User: Which surface of the target, an ABM domain-containing protein, does this nanobody cover?

Target: MDVSVYTLGIWLVKPGHEDDFVKAWKDMADRTHKDYPGGRGLLMRDRDVPNRFISTGPWASLEQVEQWRASAAFTEGLASVRDIIEHFEPHTLDEAATIG

Starting binder: EVQLQASGGGLVQAGGSLRLSCAASRSLNSIFWTGWYRQAPGKQRELVASIFSDGFTLYPDSVKGRFAISRDNAENTVYLQMNSLKPEDTAVYYCNTITLSSREFWGQGTQVTVSS

Predicted complex (target, then binder):
């Protein structure tokens, strides 16, 4: 798959709920991957701020991101973490440069 | 092209209220997400409220129960109601939107100053 569009999420999780969040995020991501099989999605934990996470996912097109944001996979996934997160900041990014 | 006009800042005494507005030049029907950020001098920009197209809202604990974000599709405007204001709420407040097609737009800041 040729990928030049990424979503990125910055998550602030209520302290003590980090493991529950990782499980819920993975469930949402697995559901998303069934509908949009693509490249590698990641959830990364900030080493310095233990309740902050960054998620990324590659997409074939902006149209797929738009479809996903309206989908049950996204809306129900976000609802499943509603009570354990303080903050969610979404971004959509174009690839500007690569190495390797 | 979407233009955002933020307004409603000013000087208010501690315990007071302000309502910030973020007016869009086009229909909000295509907007997926709106966030209000603040930045005090020497500090990093901080997200203090967000609202999704389905009406879902999020707040950090520092403002929860005091701030309320809402949207008015007839006015093409997103509001931030700020109650029980404290001196530490003093900052420049910015609005940001992301459309369903993933285009991001920022408004200019509006100054909020809370005196003790």
């Amino acid at each position: 798959m040729d990928v030049s569009v990424y979503t990125l999420g910055i998550w602030l999780v209520k302290p003590g709920h980090e493991d529950d969040f990782v499980k819920a995020w993975k469930d949402m991501a697995d559901r998303t991957h069934k509908d949009y099989p693509g490249g590698r999605g990641l959830l990364m934990r900030d080493r310095d701020v233990p309740n902050r996470f960054i998620s990324t996912g590659p997409w074939a097109s902006l149209e797929q991101v738009e479809q996903w944001r309206a989908s049950a996979a996204f809306t129900e996934g976000l609802a499943s973490v509603r009570d354990i997160i303080e903050h969610f900041e979404p971004h959509t990014l174009d690839e500007a440069a690569t190495i390797g | 092209e979407v233009q955002l006009q933020a307004s409603g800042g000013g000087l208010v005494q501690a315990g007071g209220s302000l309502r910030l507005s973020c007016a869009a030049s086009r229909s909000l029907n295509s907007i997926f997400w709106t966030g209000w950020y603040r930045q005090a001098p020497g500090k990093q920009r901080e997200l203090v409220a967000s609202i999704f197209s389905d009406g879902f809202t999020l707040y950090p604990d520092s403002v929860k129960g005091r701030f309320a974000i809402s949207r008015d599709n007839a006015e093409n405007t997103v509001y931030l109601q700020m109650n029980s204001l404290k001196p530490e709420d003093t900052a420049v407040y910015y609005c940001n939107t992301i459309t369903l097609s993933s285009r991001e737009f920022w408004g200019q800041g509006t100054q909020v100053t809370v005196s003790s």

Model: It covers a helical stretch including Arg69, Phe74, Leu78 and Arg82, and a strand running from Glu86 to Thr92. Numbering is sequential along each chain, with no antibody scheme. All structures and outcomes here are computed, not measured. Each variant is compared with the reference, the best design so far.

User: True or false: changing Leu100 to Ile and Ser102 to Ala in CDR3 alters predicted binding very little.

Model: True, so the starting binder remains the reference. Ile100 sits closer against the target's Glu66, while Ala102 still touches Thr92 but lacks serine's hydrogen bonds to it and Arg69. The effects may cancel.

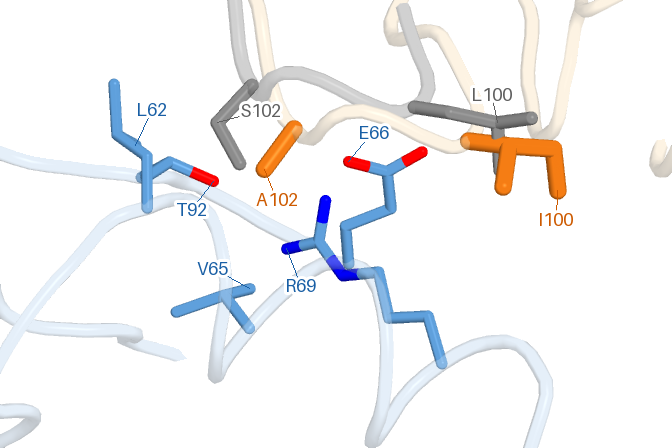
Leu100 to Ile and Ser102 to Ala near the target's Glu66, Arg69 and Thr92, with old side chains gray, new ones orange and target residues blue. Throughout, dashed lines are the polar contacts of just the one model drawn; only those that persist from model to model count as bonds in the text.

User: Will Phe32 to Trp in CDR1, with Asp54 to Gly in CDR2, let the binder engage more strongly?

Model: Yes, more strongly in the prediction, and both enter the reference. Trp32 meets the same target residues, Arg69, Phe74 and Pro90, and its larger ring may cover them better. Position 54 has no lasting contact either way. The binder's Phe52 also reaches the target's Phe74, and Tyr59 gains a backbone hydrogen bond with the target's Glu86. Neither replacement can be credited alone.

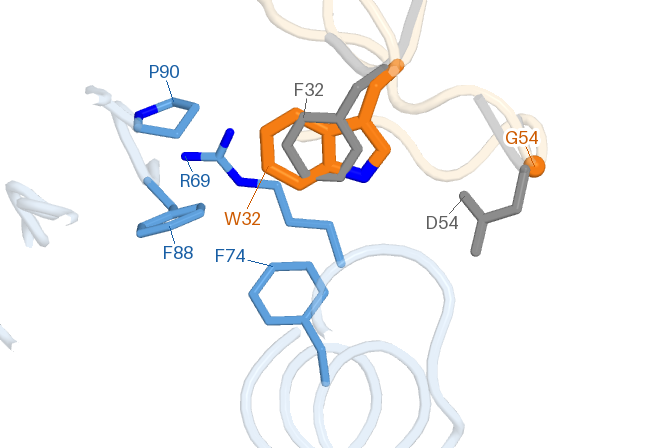
Phe32 to Trp and Asp54 to Gly, with the target's Arg69, Phe74 and Pro90.

User: What are Leu58 to Thr and Tyr59 to Arg, in CDR2, likely to do to binding?

Model: Likely diminish it greatly. Leu58 lies against the target's Ile85 and His87, next to Tyr59's backbone bond. The variant cannot be placed reliably, so weakened attachment to that strand is only an inference.

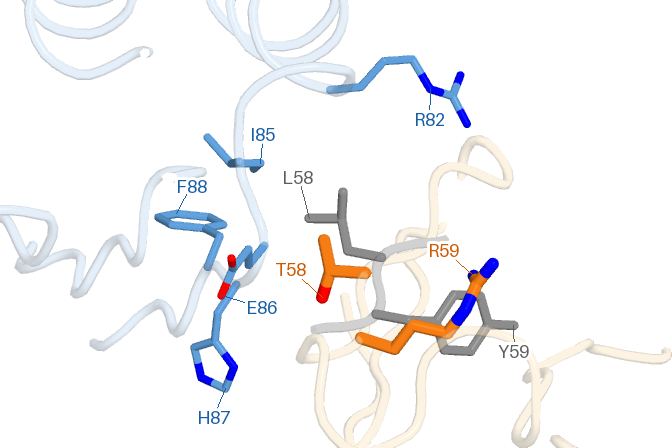
Leu58 to Thr and Tyr59 to Arg beside the target's Ile85, Glu86 and His87.

User: How does a variant with Thr57 to Pro and Ser102 to Thr fare?

Model: It is predicted to fare worse. CDR2 position 57 gives up a faint contact with the target's Arg82, and Thr102 trades the Arg69 hydrogen bond and Thr92 contact for Val65. The framework's Tyr37 and Leu47 also lose contacts with the target's Glu89, suggesting a wider shift.

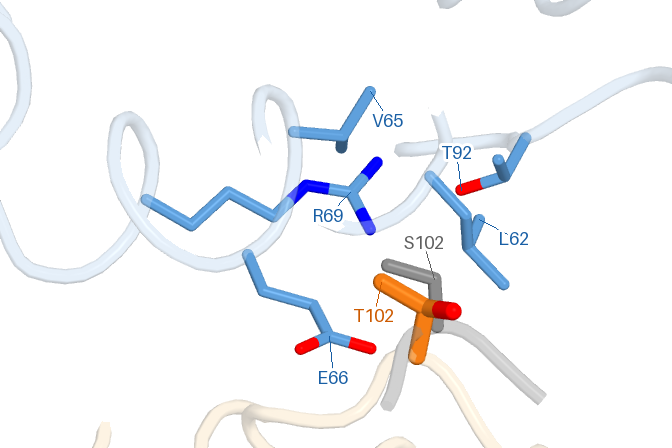
Ser102 to Thr near the target's Val65, Arg69 and Thr92.

User: Say we introduce Ser101 to Thr and Ser102 to Ala. Gain, loss, or no real change?

Model: A predicted loss. Position 101 only grazes the target before and after, while Ala102 forfeits the bond to the target's Arg69 and loosens from Thr92. Ala102 is tolerated alongside Ile100, so its partner seems to matter.

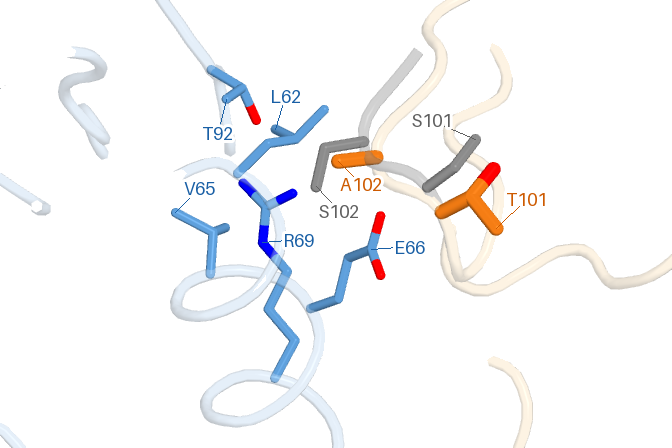
Ser101 to Thr and Ser102 to Ala near the target's Glu66, Arg69 and Thr92.

User: True or false: Ile31 to Phe with Trp32 to Phe, in CDR1, hardly changes binding.

Model: False; predicted binding deteriorates sharply, leaving no dependable arrangement. Ile31 has no stable contact, while Trp32 covers the target's Arg69, Phe74 and Pro90. The starting binder manages with Phe32, so added bulk at 31 may contribute.

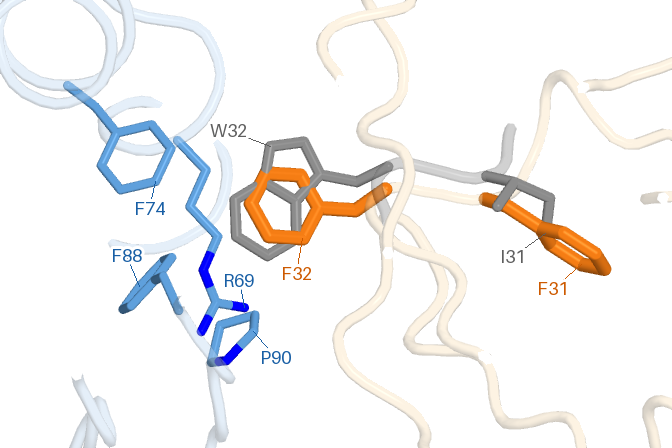
Ile31 to Phe and Trp32 to Phe, with the target's Arg69, Phe74 and Pro90.

User: Will Ser50 to Thr and Leu58 to Phe, in CDR2, strengthen engagement?

Model: No, it is predicted to be much weaker. Position 50 loses its light touch on the target's Phe88. Phe58 keeps Ile85 but leaves His87 for Leu78 and Arg82, and the binder's backbone bond to Glu86 disappears. The ring may draw CDR2 off the strand.

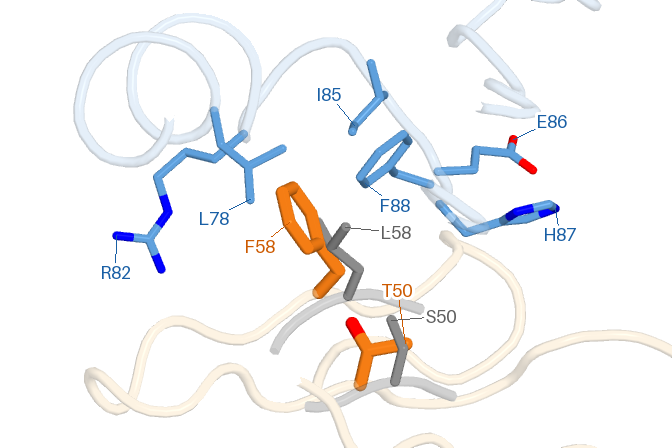
Ser50 to Thr and Leu58 to Phe near the target's Leu78, Arg82, Ile85 and His87.

User: What should we expect from Leu58 to Lys with Ser101 to Trp?

Model: Much poorer predicted binding, with no trustworthy placement. Lysine brings charge where leucine rests against the target's Ile85 and His87, and tryptophan adds bulk where serine skims Leu62 and Glu66. Either could be responsible.

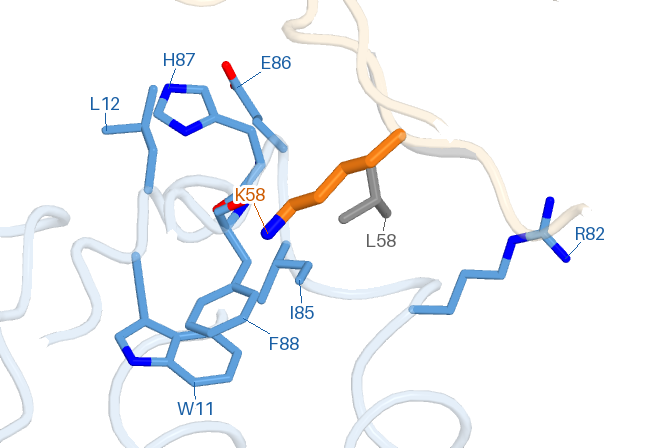
Leu58 to Lys, laid onto the reference's pose, near the target's Ile85 and His87.

User: How about Ile98 to Phe with Ser102 to Asp, in CDR3?

Model: It fares about equally in the prediction, so the reference stays. Phe98 extends from the target's Pro90 to His91. Asp102 turns the Arg69 hydrogen bond into a salt bridge and hydrogen bonds to Thr92. Contacts lost elsewhere, with the target's Glu89 and Phe74, may offset this.

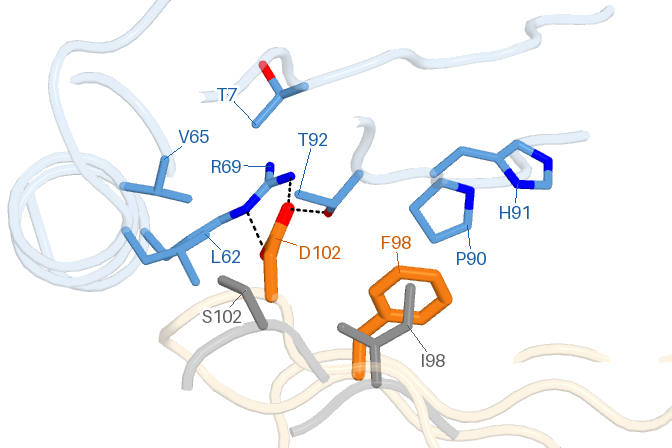
Ile98 to Phe and Ser102 to Asp with the target's Arg69, Pro90, His91 and Thr92.

User: Suppose we make Ser50 to Arg and Ile98 to Thr. Gain, loss, or neither?

Model: A large predicted loss, with the binder's position uncertain. Arginine may not fit where serine brushes the target's Phe88, and threonine offers Pro90 less nonpolar surface than isoleucine does.

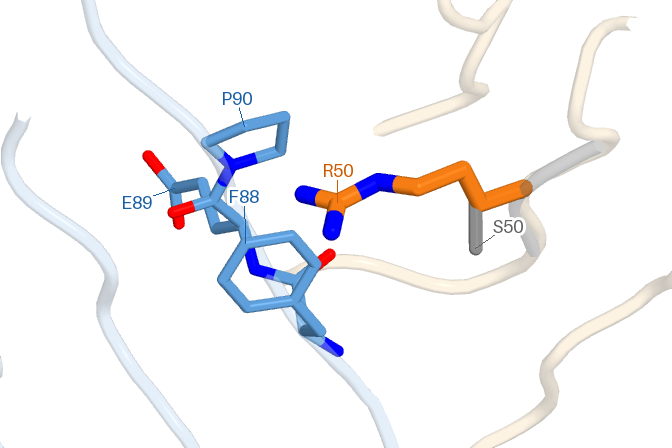
Ser50 to Arg, laid onto the reference's pose, near the target's Phe88, Glu89 and Pro90.

User: True or false: Phe56 to Tyr in CDR2, with Ser101 to Asn, makes little difference.

Model: False; modelled binding deteriorates greatly. Phe56 rests on the target's Leu78 and Arg82, whereas Tyr56 moves to Ala79, and the backbone bond to Glu86 goes. Asn101 stays as peripheral as serine. The added hydroxyl may suit this largely nonpolar patch poorly.

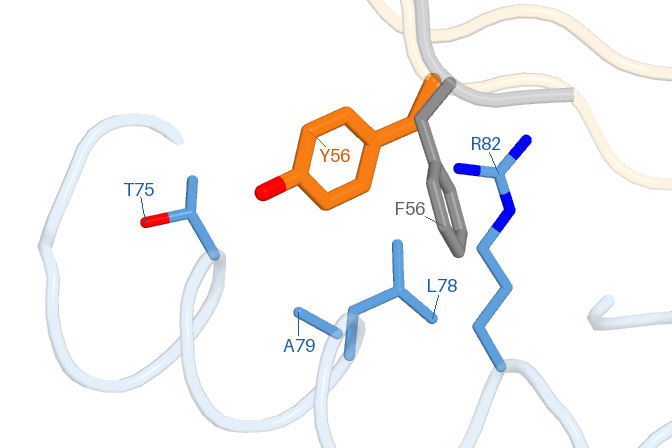
Phe56 to Tyr beside the target's Leu78, Ala79 and Arg82.

User: Will Tyr59 to Arg with Ser101 to Ile give a firmer hold?

Model: No, a weaker one is predicted. Ile101 moves against the target's Glu66, but Arg59 loses the backbone bond to Glu86, despite their opposite charges. Tyrosine may help position that backbone.

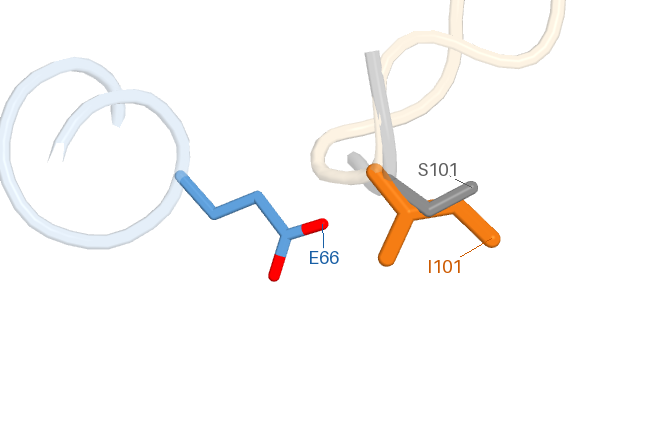
Ser101 to Ile beside the target's Glu66.

User: What are Phe56 to Ile and Leu100 to Phe likely to do?

Model: Likely enhance binding greatly, and both join the reference. Ile56 keeps the target's Leu78 and Arg82 and adds Ala79, perhaps because a branched aliphatic chain fits the helix well. Where Leu100 only grazes Glu66, Phe100 lies against Arg69 and Ala70. Backbone hydrogen bonds link the binder's Thr99 and Phe100 to Arg69, although Tyr37 loses its bond to Glu89. The replacements' separate shares are unknown.

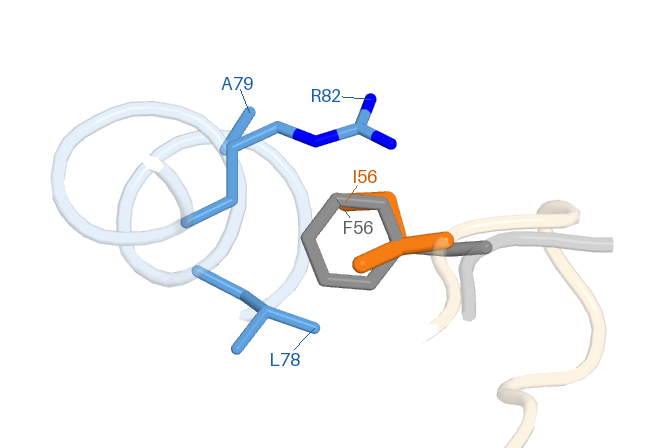
Phe56 to Ile beside the target's Leu78, Ala79 and Arg82.

User: How does Ser101 to Gly with Ser102 to Leu compare?

Model: It fares far worse in the prediction, with no credible binding arrangement. Leucine cannot reproduce Ser102's side-chain hydrogen bonding at the target's Arg69, and glycine, replacing a serine with only faint contacts, may loosen CDR3.

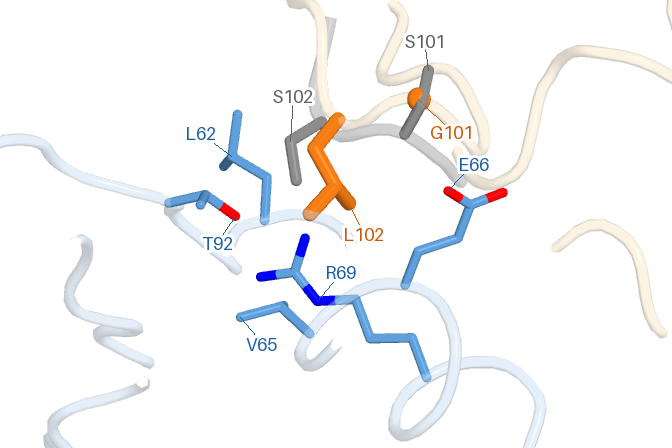
Ser101 to Gly and Ser102 to Leu near the target's Glu66, Arg69 and Thr92.

User: Say we try Trp33 to Thr in CDR1, with Tyr59 to Arg. Gain, loss, or no real change?

Model: A large predicted loss. Trp33 leans on the target's Pro90, which the smaller threonine no longer holds, and the binder's Ile98 slips off it too. Arg59 again lacks the backbone bond to Glu86, so both replacements may weaken the grip on the strand.

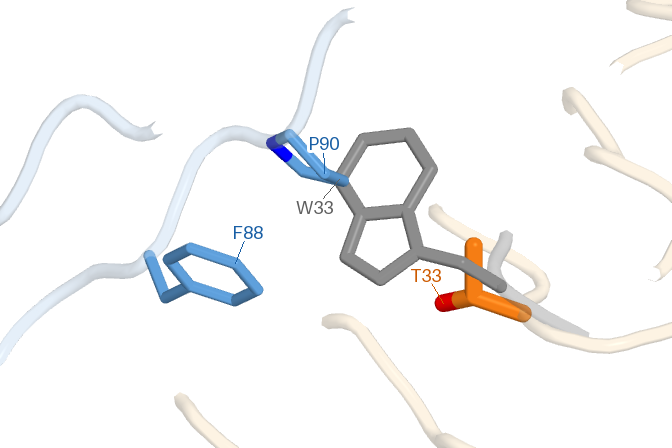
Trp33 to Thr near the target's Phe88 and Pro90.

User: True or false: Ser30 to Gly in CDR1, with Glu104 to Ser in CDR3, changes binding very little.

Model: False; predicted binding improves, and both are carried forward. Neither position touches the target consistently before or after, so contacts do not explain it. Altered loop shape or less negative charge facing an acidic target might contribute.

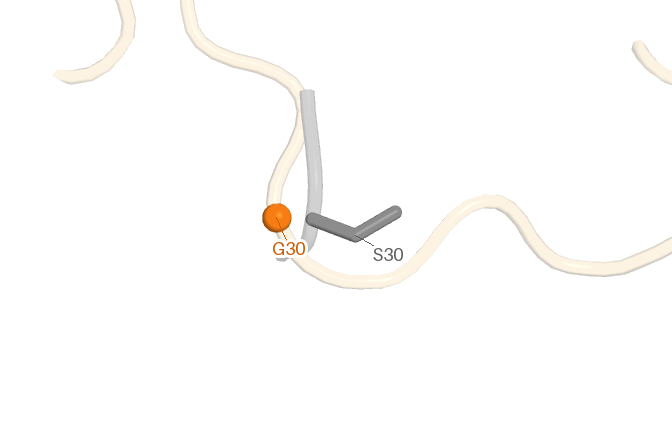
Ser30 to Gly, with no target residue close enough to be drawn.

User: Will Ile98 to Leu and Ser101 to Pro tighten the interaction?

Model: No, it is expected to weaken. Leu98 sits closer to the target's Pro90 and Pro101 closer to Glu66, but the binder's Phe100 loses its backbone bond to Arg69. Proline's rigidity may reshape the loop.

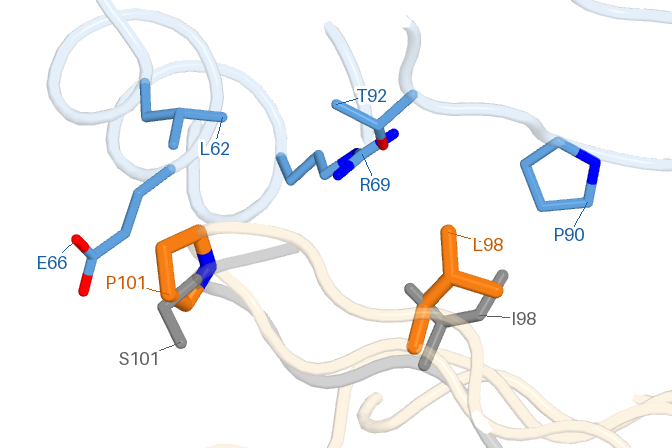
Ile98 to Leu and Ser101 to Pro near the target's Glu66, Arg69 and Pro90.

User: What is the likely effect of Leu58 to Gln with Ser102 to Asp?

Model: Likely much weaker binding, and the complex cannot be modelled reliably. Asp102 is tolerated alongside Phe98, so suspicion falls on polar glutamine replacing leucine against the target's Ile85 and His87, though the background also differs.

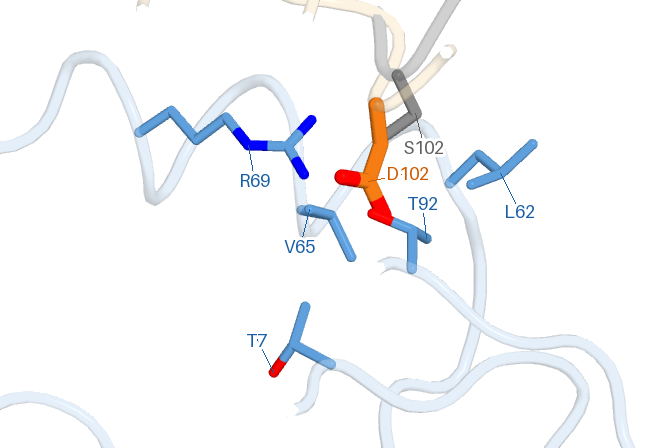
Ser102 to Asp, laid onto the reference's pose, near the target's Arg69 and Thr92.

User: Which design comes out best, and what does this target want?

Model: The best carries Ser30 to Gly, Phe32 to Trp, Asp54 to Gly, Phe56 to Ile, Leu100 to Phe and Glu104 to Ser. It is predicted to bind far better than the starting binder, with a confidently modelled interface.

Final binder: EVQLQASGGGLVQAGGSLRLSCAASRSLNGIWWTGWYRQAPGKQRELVASIFSGGITLYPDSVKGRFAISRDNAENTVYLQMNSLKPEDTAVYYCNTITFSSRSFWGQGTQVTVSS

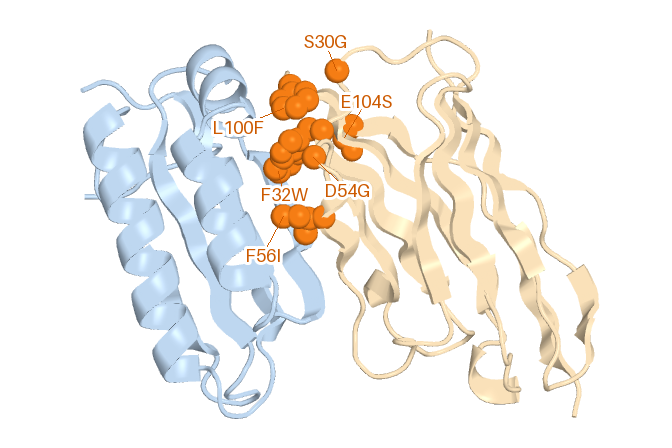
The final complex, with the target pale blue, the binder pale orange and side chains that differ from the start as orange spheres.

The predictions favor aromatic binder residues over the target's central patch: Trp32 on Arg69, Phe74, Phe88 and Pro90, Trp33 on Pro90, and Phe52 on Phe74, Leu78 and Phe88. Aliphatic side chains suit the flank, with Ile56 against Leu78, Ala79 and Arg82, and Leu58 against Ile85 and His87. Tyr59's backbone bonds to the target's Glu86, while the framework's Tyr37 and Leu47 cover Glu89. In CDR3, Phe100 and a small polar residue at 102 engage the target's Arg69.

Because replacements come in pairs, the cautions are tentative. The predictions disfavor polar, charged or aromatic substitutes for Leu58, arginine at 59, tyrosine at 56, shrinking Trp33, enlarging Ser50 and replacing Ser101. They favor nonpolar coverage that preserves the hydrogen bonds to the target's Arg69 and Glu86.